User: The target is a HicA-family addiction module toxin from the Parcubacteria group, possibly one domain of it, and the binder is a nanobody.

Target sequence: MPKLPAVKPRDFIRVVIKLGFFRHHKSQGSHIAMTHPDGRRVVVAMHAGRDIPKGTLYAMIKDLNISTSEFIDLL

Starting nanobody: QVQLVESGGGLVQAGGSLRLSCAASGFISRIVTMGWYRQAPGKEREFVAAIIVAISRTYYADSVKGRFTISRDNAKNTVYLQMNSLKPEDTAVYYCAVQALESEDSIFAIIYWGQGTQVTVSS

Here is the predicted structure of the unmutated complex.
């Protein structure tokens, strides 16, 4: 698998917006919930200034049902 | 203020075809998704089809796969829905939706919705 760079929550959100996810509701707090037209959902914890742990990031990308290389190309 | 305008709806017999169009009244930059949703009376709005611009990928609800085709005109930022083999259960108001980034570096997107166009499929 290609090596993932450090990714912050806001960078992850920009990628999933490019994939067609959108915010389901106006959210409060540190978590942003997003939904894709095909029914996929993702929740991103917004911890300012912190990279997403690599294990968590791999799991989040897998849940998007895209390859690691696809994700990197959208950064 | 940008508005999406749907056209092409109407009354059609089962088995027939319609082609929906959706055009923006102005410029929308940083488009990421163009798509179609529908809402039948008494039901929640449901996904029909979408194009994800960045990856040139289309998605369809299972209920319309093989019968509906989404496409876009790159020159005009127009999205189309070709609806073939129409069934009474396809009767609904069809809404165009466009998702775009607020700015190049934004983590927020704006969703533009159209006012809807009625599609009625009689048996």
């Amino acid at each position: 698998m290609p090596k993932l760079p450090a990714v912050k929550p806001r960078d992850f959100i920009r990628v999933v917006i490019k994939l067609g996810f959108f915010r389901h509701h106006k959210s409060q707090g540190s978590h942003i919930a997003m939904t894709h037209p095909d029914g996929r959902r993702v929740v991103v914890a917004m911890h300012a200034g912190r990279d997403i742990p690599k294990g968590t990031l791999y799991a989040m990308i897998k849940d998007l049902n895209i390859s690691t290389s696809e994700f990197i190309d959208l950064l | 203020q940008v508005q999406l305008v749907e056209s092409g709806g109407g009354l059609v017999q089962a088995g027939g075809s319609l082609r929906l169009s959706c055009a923006a009244s102005g410029f929308i930059s940083r488009i990421v998704t163009m798509g179609w949703y529908r809402q039948a009376p008494g039901k929640e709005r449901e996904f029909v089809a979408a194009i994800i611009v960045a990856i040139s990928r289309t998605y369809y609800a299972d209920s319309v796969k093989g019968r509906f085709t989404i496409s876009r005109d790159n020159a005009k930022n127009t999205v189309y829905l070709q609806m073939n083999s129409l069934k009474p259960e396809d009767t609904a108001v069809y809404y165009c939706a466009v998702q775009a980034l607020e700015s190049e570096d934004s983590i927020f997107a704006i969703i533009y919705w159209g006012q809807g166009t009625q599609v009625t499929v009689s048996s």

How does this design sit on the target?

Reply: It has no reliably predicted position. All structures and outcomes here are computed, not measured, and real binding may differ. Numbering is sequential along each chain, with no antibody scheme. Replacements are always in the nanobody, and the residues they touch are the target's.

User: The first step is A50T, in CDR2, with no known contacts to lose. What happens?

Reply: Predicted affinity is essentially unchanged, and the nanobody remains unplaced. The start stays the current lead.

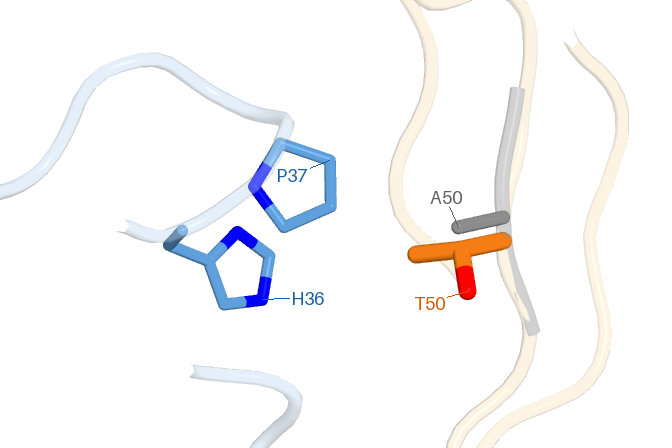
A50T near target H36 and P37, with the old side chain gray, the new one orange and target residues blue. Only one of the repeated predictions is pictured each time, with dashes for its possible hydrogen bonds; the text counts only contacts that most of the models share.

User: What about Q99W/L101H/F108A, at CDR3 positions with no established partners?

Reply: The calculation disfavors it. With still no dependable pose, contacts cannot say why.

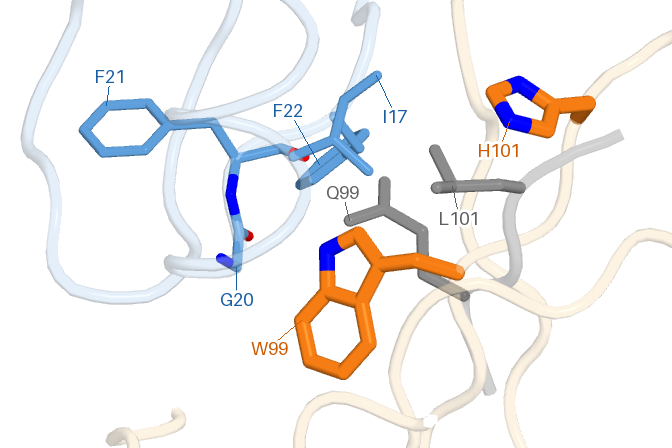
Q99W/L101H near target I17, G20, F21 and F22.

User: And Q99E alone?

Reply: It is inferior by the score. The added negative charge brings no settled pose, leaving the cause unclear.

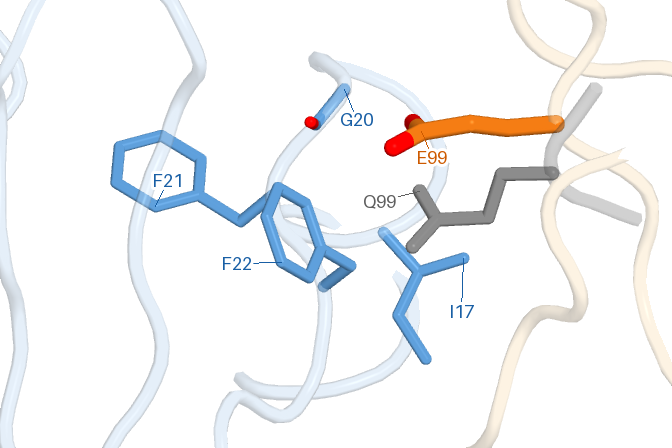
Q99E near target I17, G20, F21 and F22.

User: Next is V32T/Q99L/L101F, spanning CDR1 and CDR3, again with no defined contacts.

Reply: Predicted affinity increases greatly, making this the current lead, and a clear pose appears. T32 hydrogen-bonds to the backbone of target I17 and rests against I17 and K18. L99 meets G20, while F101 lies across R14, I17 and K18. A small hydroxyl and two nonpolar side chains plausibly suit this helix and its adjoining loop, though their contributions cannot be separated.

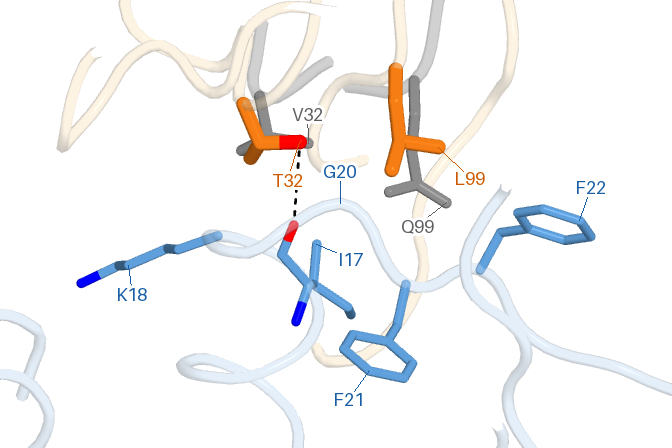
V32T/Q99L with target I17, K18, G20, F21 and F22.

User: Y59 in CDR2 touches target H36 and D38 and hydrogen-bonds to R40, F101 covers the helix, and F108 leans on R23. How does Y59E/F101V/F108L fare?

Reply: It is strongly disfavored by the calculation, and the pose dissolves. Losing three aromatic rings probably strips away contact surface, and E59 may repel target D38.

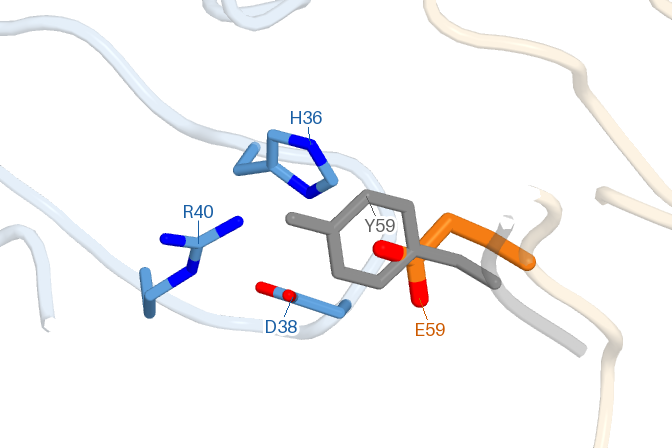
Y59E with target H36, D38 and R40.

User: T32 bonds to target I17, neighboring T33 grazes I17, L19 and G20, and F101 lies on the helix. What does T32V/T33R/F101L do?

Reply: Predicted affinity decreases sharply, and the placement becomes uncertain. Two earlier replacements are reversed, removing the hydroxyl and the ring, and arginine may be too bulky at 33.

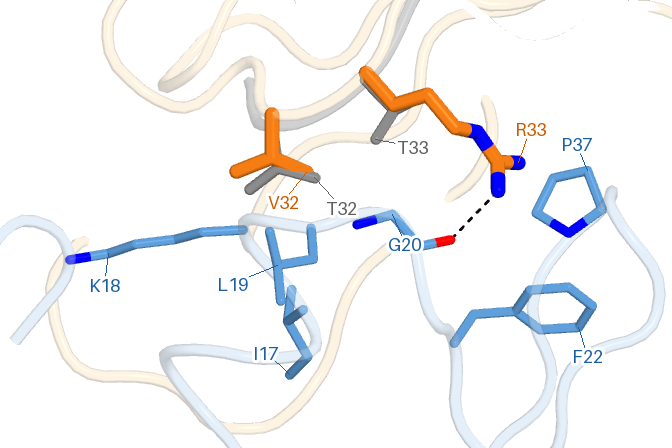
T32V/T33R with target I17, K18, L19 and G20.

User: Consider T33V/S103D/D105L. T33 has those light contacts, S103 brushes target R14, and D105's hydrogen bond to R10 involves backbone.

Reply: This step is inferior by the score. V33 skims only G20, D103 still brushes R14, and the R10 bond survives, but framework F47 leaves target P37. That loss may contribute, as may removing an acid beside R10.

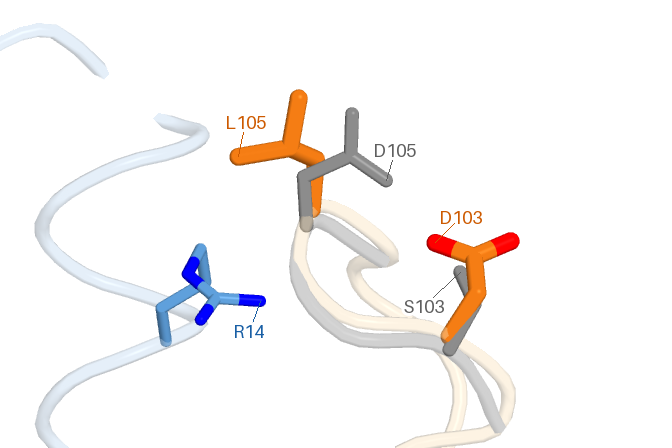
S103D/D105L with target R14.

User: Y59H/D105E/I107W alters the H36, D38 and R40 contacts, the R10 bond, and I107's fit against target R10 and I13. The result?

Reply: The calculation disfavors it heavily, and no reliable pose remains. Tryptophan may crowd the helix, but either accompanying replacement could also be responsible.

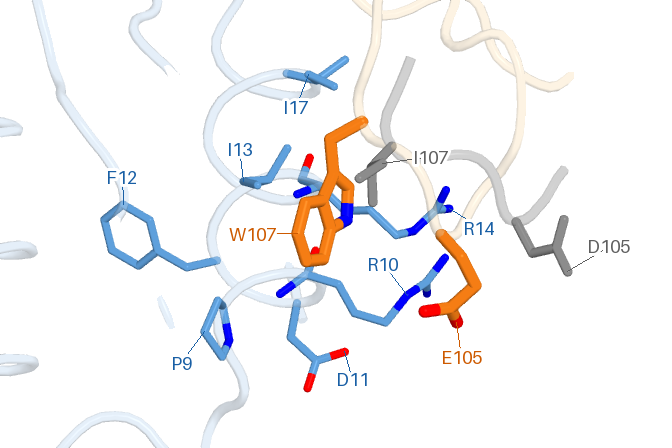
D105E/I107W laid onto the earlier design's pose, with target R10, I13, R14 and I17.

User: I52 in CDR2 touches target L19, while T33 and S103 make only glancing contacts. What about T33V/I52T/S103A?

Reply: Predicted affinity holds about level, so the current lead stays. The nanobody shifts: V33 settles on G20, T52 keeps L19, and A103 touches nothing steadily. T32 loses its contacts, while binder F47, I55 and R57 gain target D38, K18 and L19, respectively. The gains and losses seem to cancel.

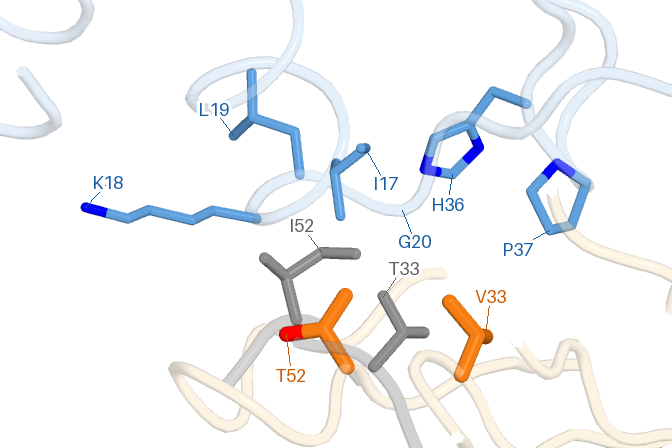
T33V/I52T with target I17, K18, L19 and G20.

User: F108 leans on target R23. What happens with F108E?

Reply: The calculation favors it, and it becomes the current lead. E108 forms salt bridges with R23 and K26. Since this is the only replacement, pairing an acid with that basic loop is the likely explanation.

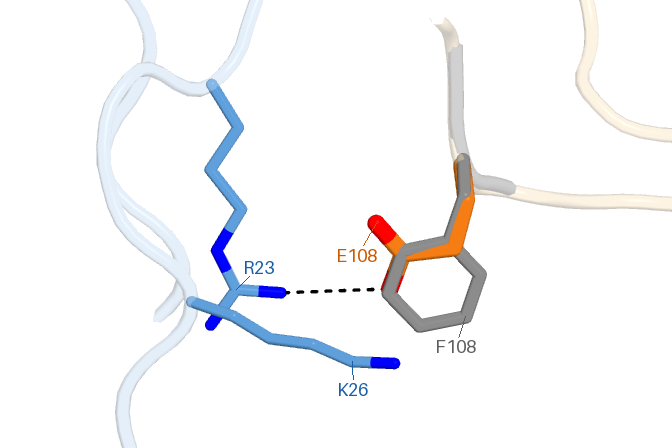
F108E with target R23 and K26.

User: And I110T, at a CDR3 position without a lasting target contact?

Reply: The two are about equal by the score. T110 finds no partner either, so the current lead keeps isoleucine.

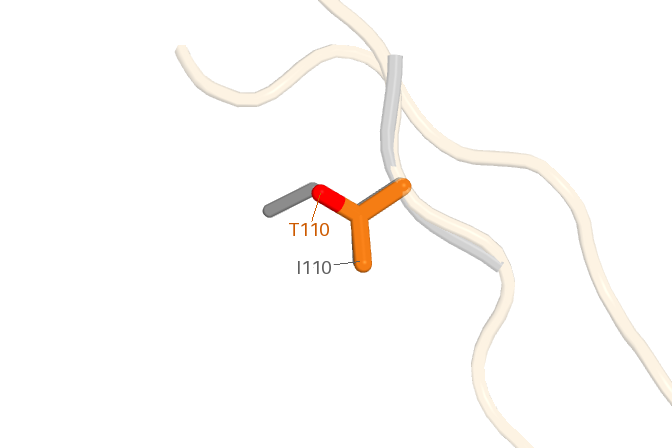
I110T, with no target residue close enough to draw.

User: T33 skims target I17 through G20, F101 covers R14, I17 and K18, and E108 pairs with R23 and K26. How does T33Y/F101Y/E108W compare?

Reply: It is far inferior by the score. The pose moves, with Y33 against L19 and G20, W108 against target I13, R23, I32 and M34, and Y101 only grazing R14 and K18. Binder Y37 takes over target P37 from F47, and Y59 loses H36 and R40. The added bulk apparently cannot repay the lost salt bridges and helix coverage.

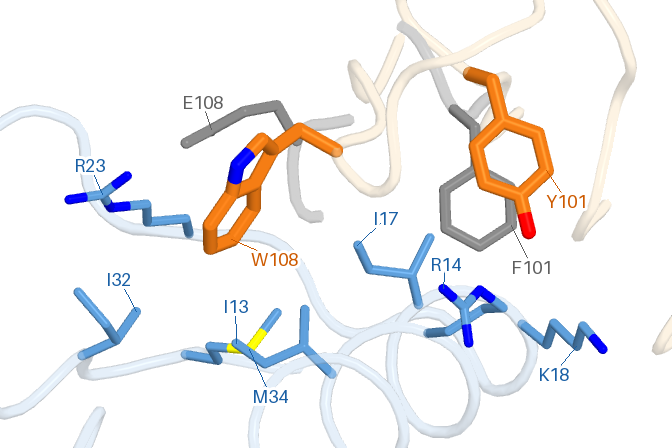
F101Y/E108W with target R14, K18, R23, I32 and M34.

User: In the current lead, R57 in CDR2 forms a salt bridge with target E70, D105 has one with R10, and Y59 meets H36, D38 and R40. What about R57P/Y59H/D105E?

Reply: There is a large decrease in predicted affinity. P57 has no stable partner, H59 retains only H36, and E105 keeps just the backbone bond to R10. Losing both charge pairs probably hurts, and proline may distort CDR2.

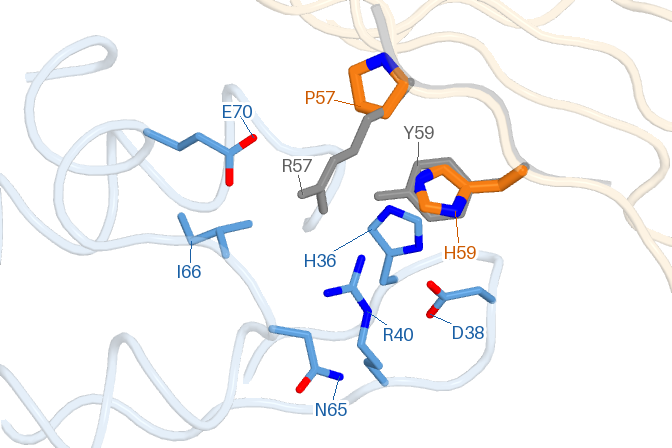
R57P/Y59H with target H36, D38, R40 and E70.

User: T32F/R57K/I107F replaces the residues bonded to target I17, paired with E70, and nestled against R10 and I13. How does it do?

Reply: It is strongly disfavored by the calculation, with no trustworthy pose. Lysine preserves the charge, so suspicion falls more on rings crowding positions 32 and 107, though neither is isolated.

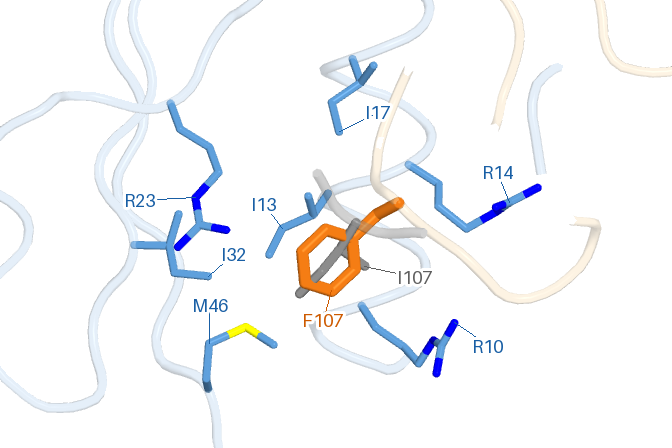
I107F with target R10, I13, R14 and I17.

User: T32 and F101 share target I17 and K18, and D105 pairs with R10. What follows from T32I/F101R/D105H?

Reply: Predicted affinity decreases steeply, and the nanobody loses its defined position. The hydroxyl and the acid are gone, and R101 may be repelled by target R14 and K18.

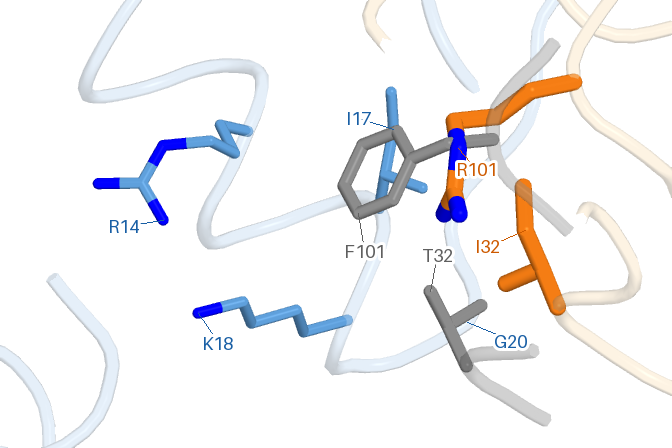
T32I/F101R with target R14, I17 and K18.

User: Then T32V/D105G/I107P, which alters the contacts with target I17 and K18, the R10 pairing, and the fit against R10 and I13?

Reply: By the score, it is much inferior. V32 touches I17 without the hydrogen bond, G105 keeps only the backbone bond, and P107 still meets R10 and I13. Binder L99, E104 and I111 also lose their contacts with target G20, R14 and F22, respectively, suggesting that glycine and proline reshape CDR3.

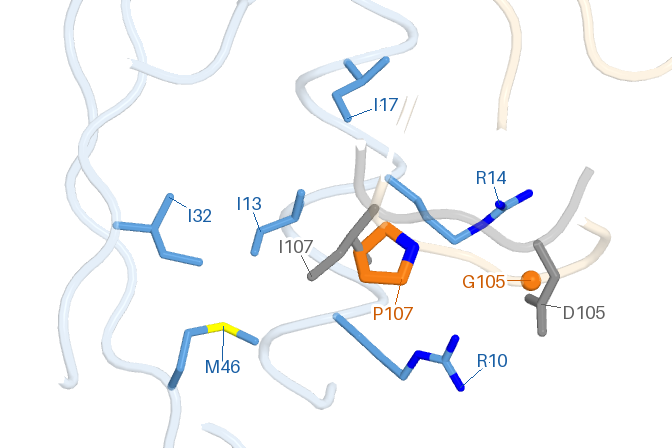
D105G/I107P with target R10, I13, R14 and I17.

User: L99 sits against target G20 and F22. What does L99I do?

Reply: Predicted affinity decreases. I99 only grazes both, although binder T33 moves onto G20. Isoleucine is equally nonpolar but branches nearer the backbone, so shape probably matters here.

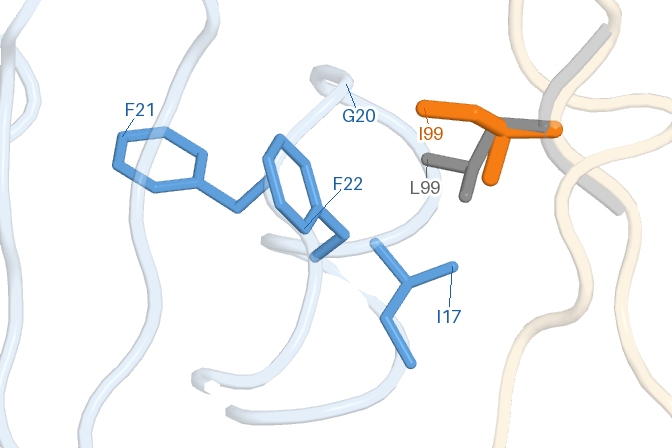
L99I with target I17, G20, F21 and F22.

User: I52 touches target L19, S56 in CDR2 has no regular partner, and I111 in CDR3 meets F22. What about I52L/S56G/I111Y?

Reply: It is superior by the score and becomes the current lead. L52 keeps L19, G56 stays free, and Y111 meets F22, while Y59 loses its bond to R40. Aromatic contact with F22 or a more flexible CDR2 might help, but the contacts do not settle it.

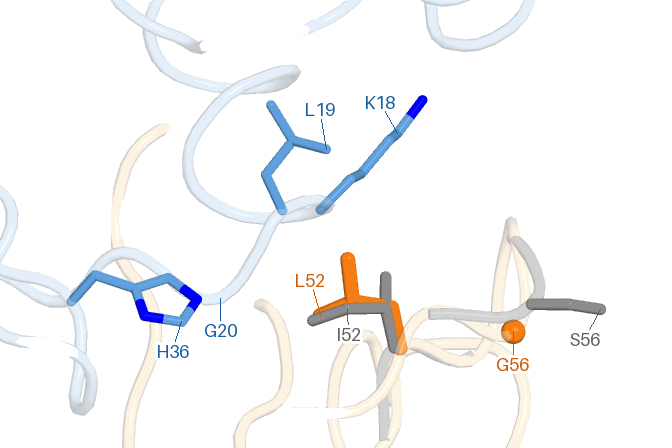
I52L/S56G with target K18, L19, G20 and H36.

User: Which design is best overall, and what does this target want?

Reply: The best carries V32T/I52L/S56G/Q99L/L101F/F108E/I111Y, with a confidently modelled interface and far higher predicted affinity than the start.

Final nanobody: QVQLVESGGGLVQAGGSLRLSCAASGFISRITTMGWYRQAPGKEREFVAAILVAIGRTYYADSVKGRFTISRDNAKNTVYLQMNSLKPEDTAVYYCAVLAFESEDSIEAIYYWGQGTQVTVSS

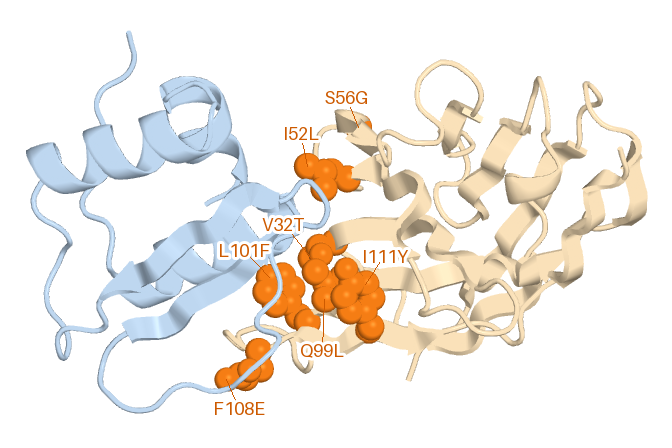
The final complex, with the target pale blue, the binder pale orange and side chains differing from the start as orange spheres.

The predictions favor covering the target's R10 to K18 helix with binder F101, I107 and A109, alongside a small hydroxyl at T32 for the I17 backbone. Binder residues 104 to 106 add backbone hydrogen bonds to R10 and R14. The adjoining L19, G20 and F22 take nonpolar or aromatic partners, here L52, L99 and Y111, while binder F47 and Y59 cover target H36 to D38. Around these, charges are complementary: binder E108 faces target R23, and binder R57 faces E70.

Single replacements give the firmest advice, favoring glutamate over phenylalanine at 108 and leucine over isoleucine at 99. On the weaker evidence of combined steps, the predictions favor keeping F101, Y59 and D105, and avoiding bulk at 32, 33 and 107 or proline at 57 and 107.